# Side-chain swaps in a minibinder against an E. coli DNA specificity protein

The surface this binder covers is mostly helical, a strip of alanines and larger hydrophobic side chains bordered by lysines. It belongs to the Type I restriction modification DNA specificity domain-containing protein of Escherichia coli. All structures and binding effects described here are computed predictions, not experimental measurements.

Target sequence: MGDVFNISAGKRTFHANALTFGGYFPYVTRTENNNGIRGYIDENEDYLNPGDSISFGQDTATFFYQKSPYFNGRDIKVIQPKEFGFNRYNALYAVTVMRKSFCNFSWGETFNMSRVNDVLVSLPVKGSTVDIKYMEAAIRAIEKLVITDVTNWATEKINALKVIVADGRRRVENGRDHRALAAPQDSLR

Starting minibinder, 92 residues: MSYKEEFEEKAKINPNKAYRTYFIEAILRGDEEMAEEVVKAIKSEKRRNIYAQIFPEALQILRDVRTLDDEEIEKKIDEFGEWLRELMRRNQ

Backbone model:
Amino acid sequence: MGDVFNISAGKRTFHANALTFGGYFPYVTRTENNNGIRGYIDENEDYLNPGDSISFGQDTATFFYQKSPYFNGRDIKVIQPKEFGFNRYNALYAVTVMRKSFCNFSWGETFNMSRVNDVLVSLPVKGSTVDIKYMEAAIRAIEKLVITDVTNWATEKINALKVIVADGRRRVENGRDHRALAAPQDSLR
Amino acid sequence: MSYKEEFEEKAKINPNKAYRTYFIEAILRGDEEMAEEVVKAIKSEKRRNIYAQIFPEALQILRDVRTLDDEEIEKKIDEFGEWLRELMRRNQ
């Protein structure tokens, strides 16, 4: 984690009880629903976290790609790559491998930033660098499978709905944002 | 534990979830051997045949990423999506 990504605290914790909802910017919390967004608020914009980042609910191991700048609730971290920029596709690849790496971690123990930074994630490489084009192409191909419902089996209705809601799938067919680059490289263990 | 061993254990518990999860994982990794193992384990002949056609096409896109520019790769991914729609329509 820490070798590829910067993981920092959100700029300022806003508490939901003190907020007026109905504003313009996302308010990201530890919720697992709606891409981590509890609602929309207007606050001092100096406290906006950068868009094109992954929001990380440290206590809940929730990871979401945030396209727009956002305000944060309690215990939200901001993840950004050190040597490339997130877009929707390479960020979804990163979210997928991060969720897998954290799924067996005990959240009841001392889960601090030193342990988070030491968590291994499997990313494709081309030479000594992350293979961003490969990450994007893989995610775009997987999205085609999900959209056409190919992966839908007997347990599929609940799982497919969770994937669609979590990823904002209803907007994926209208999303044409695909600026980042990836090339094939086998780096998974 | 290898991915193959992991897949086999998960498939004993919930076979349909394991098939989906590890087929997607095979695409992420570009792993033909893993994809073949998953496809062989699918009991429905119709679904097995569909998955056997999909992986080579997805893998070819991932190979082409090395040689084609961004516009060409995007076009190939869009064509893959249309091909999948036709494949699923034919195998309803």

At the start, binder helices 2, 4 and 5 cover the target from K133 to W153, while helix 1 reaches target K100. Each variant is built on the best design so far, called the current lead, and compared with it.

## L28V/L68D

Against the target, L28V/L68D makes for a far worse predicted binder. In the lead, L28 on helix 2 rests against target Y93 and I142, and loop residue L68 forms a backbone hydrogen bond to target K133. The variant has no reliable pose. Valine's shorter reach or aspartate's charge could be responsible, but the two cannot be separated.

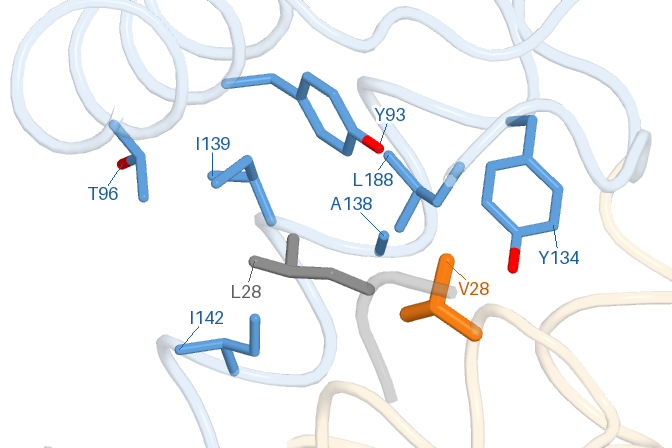
L28V on the lead's pose, with the old side chain gray, the new one orange and target residues, including Y93 and I142, blue. Dashes in these pictures mark polar contacts in a single prediction; some don't hold up in repeat predictions, and the text doesn't count them.

## V65S/F80L

What is modeled here is V65S/F80L, and it appears to impair binding severely. V65 on helix 4 touches target K133 and A137, while F80 on helix 5 covers target A141 and K144. One swap adds polarity and the other removes a ring, so either might erode the nonpolar packing. No dependable complex emerges.

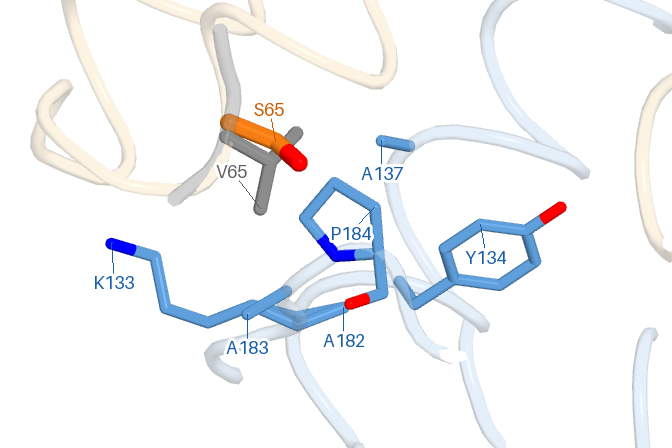
V65S on the lead's pose, near target K133, Y134 and A137.

## V65Y

Grafting V65Y onto the current lead is predicted to loosen its grip greatly. Valine fits against target K133 and A137, whereas the tyrosine variant cannot be placed with confidence. A plausible reading is that the helices approach too closely here to admit a ring.

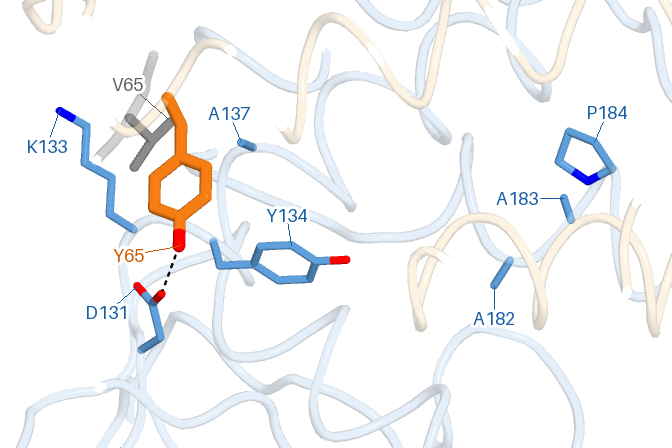
V65Y beside target K133, Y134 and A137.

## R47K/G81L

For R47K/G81L, we'd expect binding to be much weaker than the current lead's. R47 on helix 4 lies against target W153, and G81 on helix 5 only grazes target K144 and T148. Lysine lacks arginine's flat face for stacking, and leucine may crowd the space glycine leaves. With paired swaps and an uncertain pose, neither explanation is established.

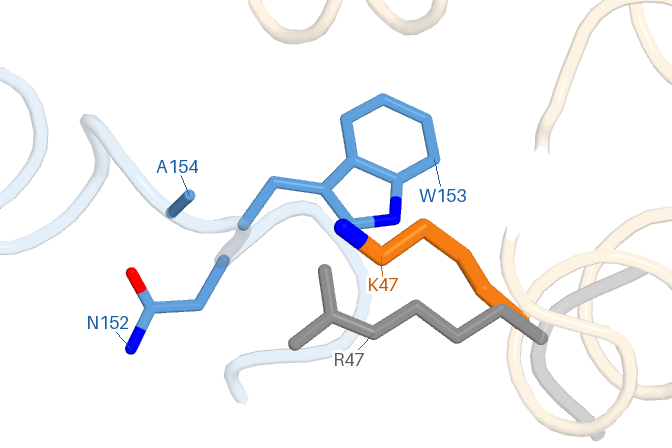
R47K on the lead's pose, near target N152, W153 and A154.

## D78H

D78H sharply weakens predicted affinity for the target. D78 on helix 5 forms a salt bridge with target K144. Histidine, mostly uncharged at neutral pH, is a poor partner for lysine, which may explain why the variant has no convincing placement.

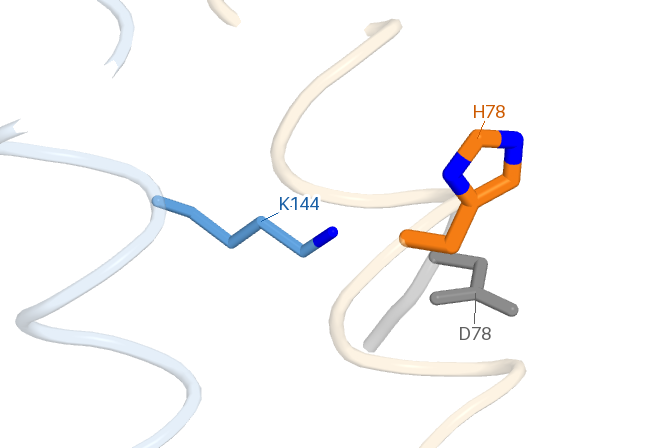
D78H on the lead's pose, with target K144.

## I77Y

With I77Y, the modeled binder may well bind less avidly, though the drop is smaller than the preceding ones. I77 on helix 5 nestles among target A137, R140 and K144. Arginine and lysine have hydrocarbon stems that suit an aliphatic neighbor. Tyrosine is perhaps too long for this niche, although its position is unresolved.

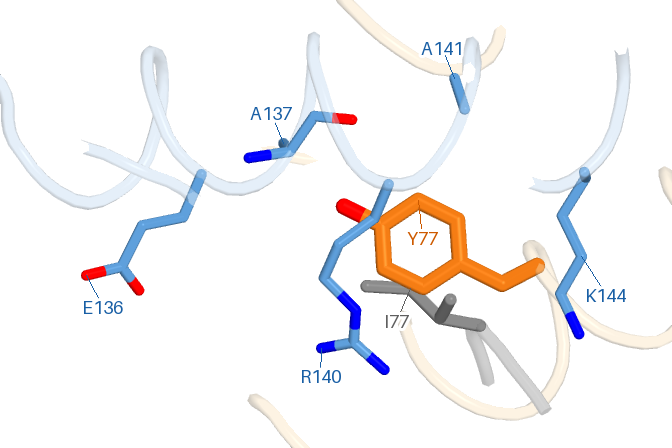
I77Y among target A137, R140 and K144.

## I54N

I54N makes for a much poorer binder in the prediction. I54 on helix 4 meets target L145 and V150, whose side chains offer an amide no hydrogen bonds. That mismatch probably accounts for the loss of a well-defined pose.

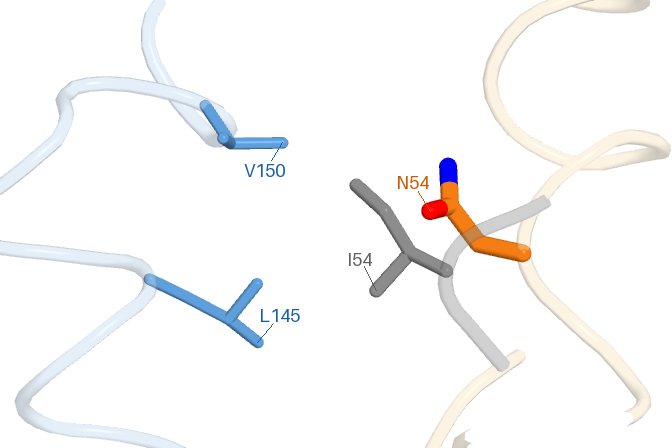
I54N on the lead's pose, with target L145 and V150.

## F80Y

The swap modeled in this case is F80Y, and it appears to damage binding badly. Binder F80 lies over target A141 and K144. Tyrosine adds only a hydroxyl, yet the binder's placement becomes unreliable, suggesting that the ring tip lacks either spare room or a polar partner.

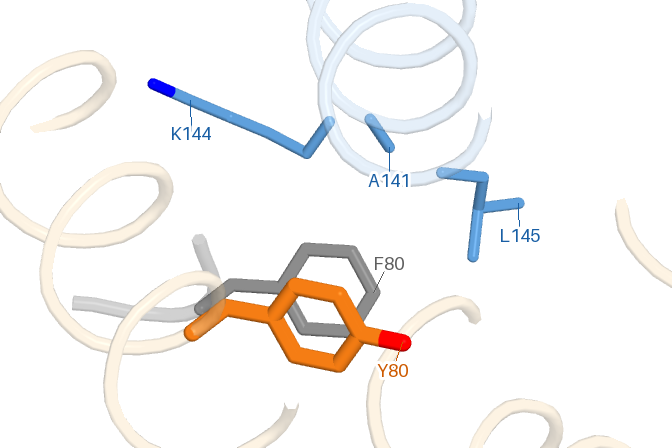
F80Y on the lead's pose, near target A141, K144 and L145.

## V65G

Putting V65G into the current lead greatly loosens its computed grip. Glycine removes the side chain that meets target K133 and A137 and may also destabilize helix 4. No trustworthy pose remains. Since tyrosine also fares poorly, the position seems to need a compact hydrophobic group.

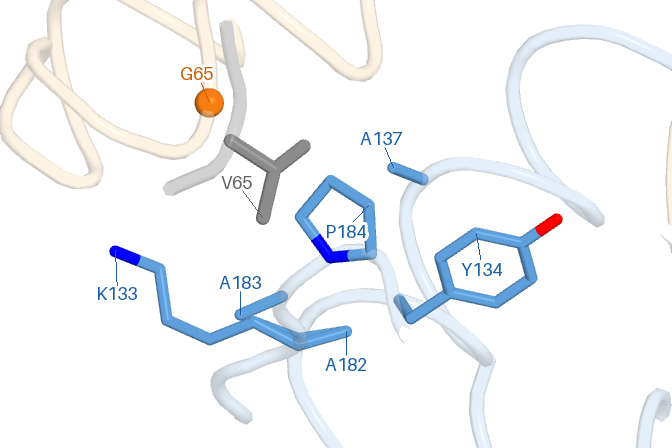
V65G on the lead's pose, near target K133, Y134 and A137.

## E6Y

For E6Y, we'd expect stronger binding than the current lead's. E6 on helix 1 gives up a salt bridge with target K100, and the tyrosine finds no lasting partner. The binder shifts, bringing its R66 against target Y134 and losing the backbone hydrogen bond from its L68 to target K133. The contacts at the swapped position do not explain the gain. E6Y is carried forward.

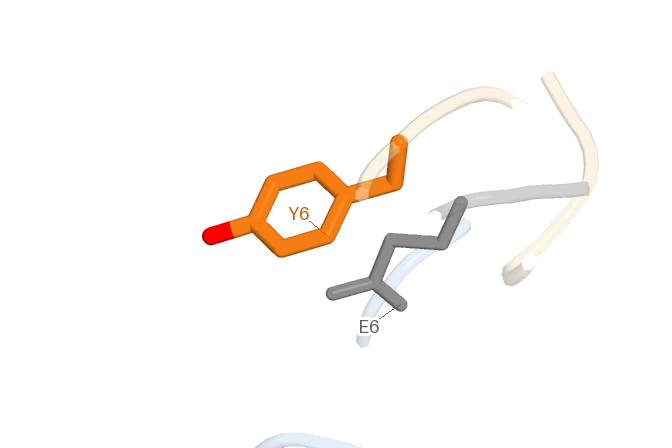
E6Y with the earlier binder laid onto the new pose, and no target residue close enough to draw.

## R66W

R66W markedly lowers predicted affinity. In the new lead, R66 on helix 4 hydrogen-bonds to the backbone of target V125, pairs with target D131 and leans on target Y134. Tryptophan offers packing surface but no charge and fewer hydrogen-bond donors, a likely reason the variant lacks a credible pose.

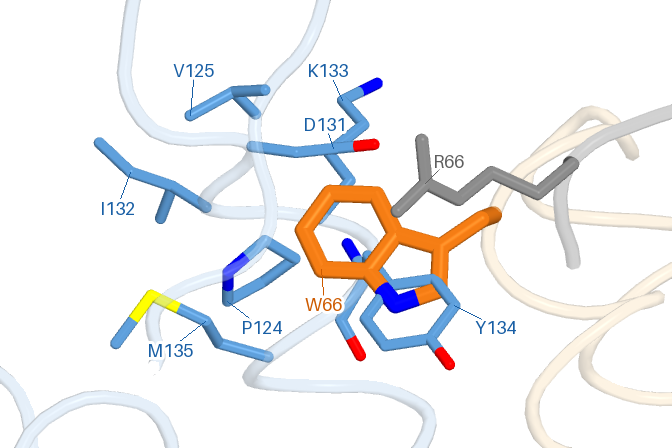
R66W on the lead's pose, near target V125, D131 and Y134.

## L28F/D78E

With L28F/D78E, the binder is expected to hold the target less avidly. Binder F28 keeps leucine's contacts with target Y93, T96 and I142 and adds V97, while binder E78 preserves the salt bridge to target K144. However, the pose shifts: target K100 loses binder Y3 and comes near the like charge of binder R29. That rearrangement may outweigh the added packing, though neither swap can be singled out.

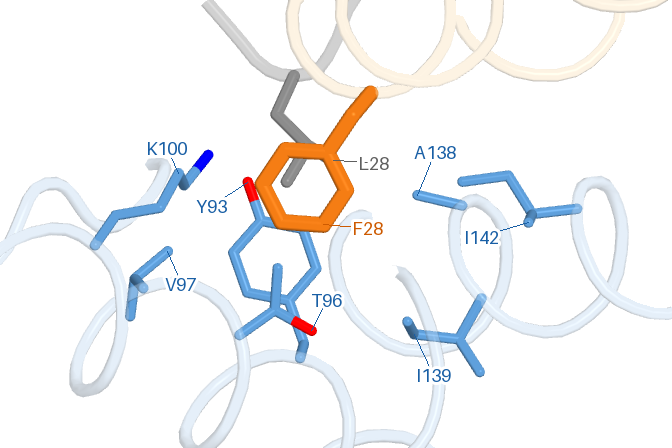
L28F among target Y93, T96, V97 and I142.

## E25Y/Y51R

Against the target, E25Y/Y51R makes for a worse predicted binder. Position 25 on helix 2 touches target K100 before and after. Y51 on helix 4, which in this lead packs against target D149 and hydrogen-bonds to it, gives way to a salt bridge with the same residue. The binder moves, gaining contacts through its I27 and F55 but losing packing through its Y3, I54 and R66. The exchange seems unfavorable overall, and either swap could drive it.

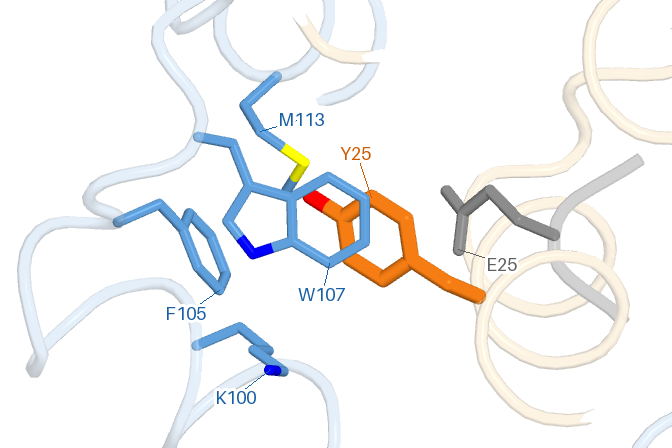
E25Y with the earlier binder laid onto the new pose, near target K100, F105 and W107.

## Y3F

When Y3F is modeled, it appears to impair binding. Y3 on helix 1 rests on target K100 and C103, whereas phenylalanine keeps no steady contact. The shifted pose again puts binder R29 near target K100. The hydroxyl may help seat the ring at this polar edge, although no specific hydrogen bond is evident.

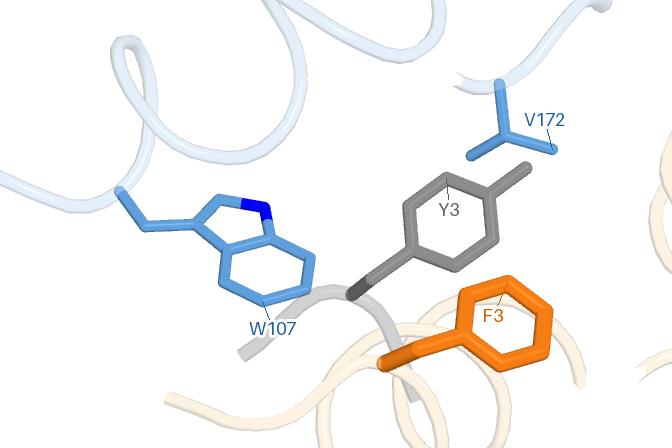
Y3F with the earlier binder laid onto the new pose, near target W107 and V172.

## L62F

Grafting L62F onto the current lead is predicted to slacken its grip severely. L62 on helix 4 fits against target Y134 and A138. The variant's pose is uncertain, but a rigid, wider ring could plausibly hold the helices apart.

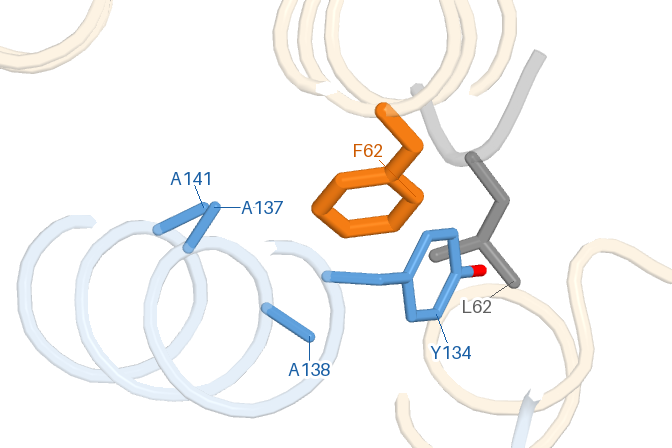
L62F beside target Y134, A137, A138 and A141.

## R29S

For R29S, we'd expect binding to be stronger than the current lead's. Both side chains at this helix 2 position touch target K100, but serine does so without a positive charge, which probably relieves repulsion. Binder E25 moves from target K100 to target T96 and a salt bridge with target R99. Binder R20 gains contact with target V150, while binder R66 loses its bridge to target D131. The lead now carries E6Y/R29S.

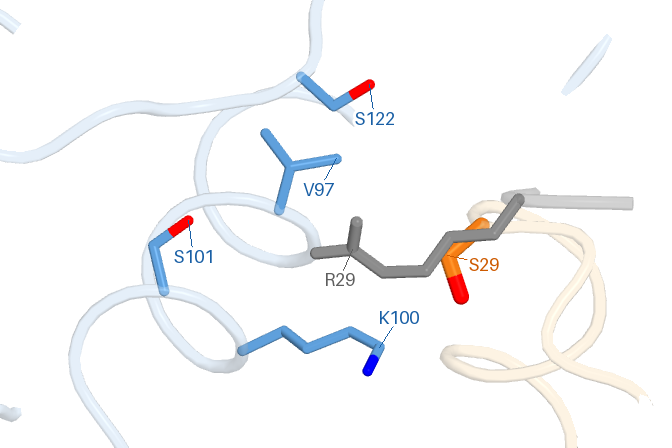
R29S near target V97, K100, S101 and S122.

## Y6E/A58L

Y6E/A58L improves predicted affinity for the target. Binder Y6 has come to touch target C103, and the restored glutamate keeps that contact while adding a salt bridge to target R99. On helix 4, A58 has no steady partner, but leucine reaches target I142, apparently filling a hydrophobic gap.

Binder L28 and S29 also gain backbone hydrogen bonds to target Y93 and S122, respectively, while binder I27 leaves target I142. Either swap or both may supply the benefit, and both pass into the lead.

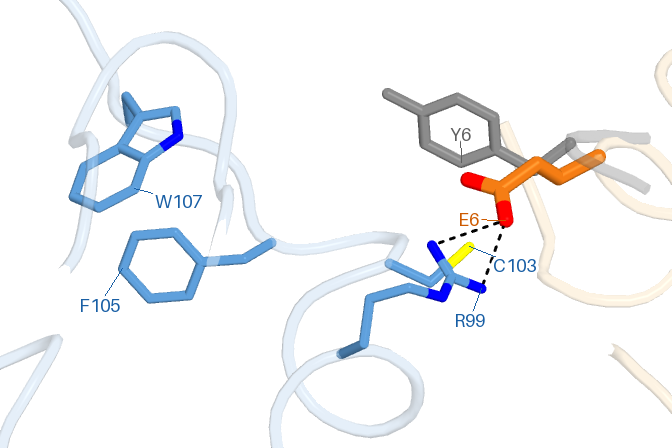
Y6E near target R99, C103, F105 and W107.

## Y51K

With Y51K, the modeled binder may well bind far less avidly. Binder Y51 supplies packing and a hydrogen bond to target D149, while lysine makes no lasting contact despite its complementary charge. The pose shifts, and although contacts form elsewhere, binder Y3 leaves target K100 and C103, and binder E6 loses its bridge to target R99. Together with the earlier arginine variant, this suggests that positive charge cannot replace the ring and its hydroxyl.

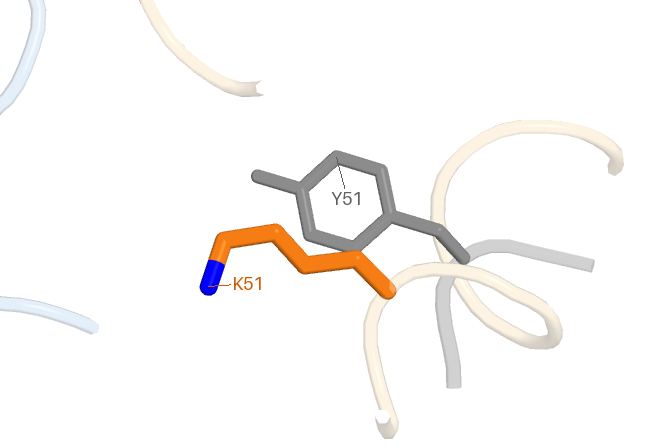
Y51K with the earlier binder laid onto the new pose, and no target residue close enough to draw.

## The resulting design and what the target wants

The best design overall is the Y6E/A58L variant. Because position 6 returns to glutamate, it differs from the start only by R29S/A58L, yet it is predicted to bind far better, with a confidently modeled interface.

Final sequence: MSYKEEFEEKAKINPNKAYRTYFIEAILSGDEEMAEEVVKAIKSEKRRNIYAQIFPELLQILRDVRTLDDEEIEKKIDEFGEWLRELMRRNQ

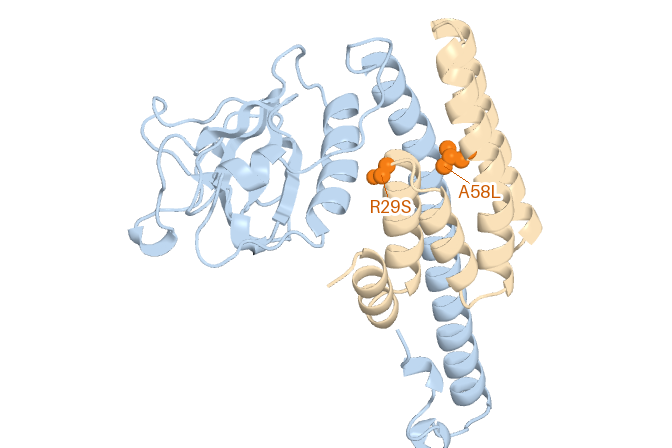
The final complex, with the target pale blue, the binder pale orange and the side chains changed by R29S/A58L as orange spheres.

The predictions favor a closely fitted hydrophobic center along target Y134 to L145. On the binder, that means aliphatic side chains at L28, I54, L62 and I77, a compact valine at 65 and phenylalanine at 80. Leucine at 58 appears to extend this surface, although it is never tested alone.

Around that center, they favor matched polar partners: binder D78 for target K144, binder R66 for target D131 and the V125 backbone, and binder E6 and E25 for target R99. Tyrosine is preferred at binder positions 3 and 51, and a small, neutral serine at 29. The changes they disfavor are new rings at binder positions 62, 65, 66 and 77, added polarity at 54 or 80, glycine at 65, loss of the acid at 78, and positive charge beside target K100.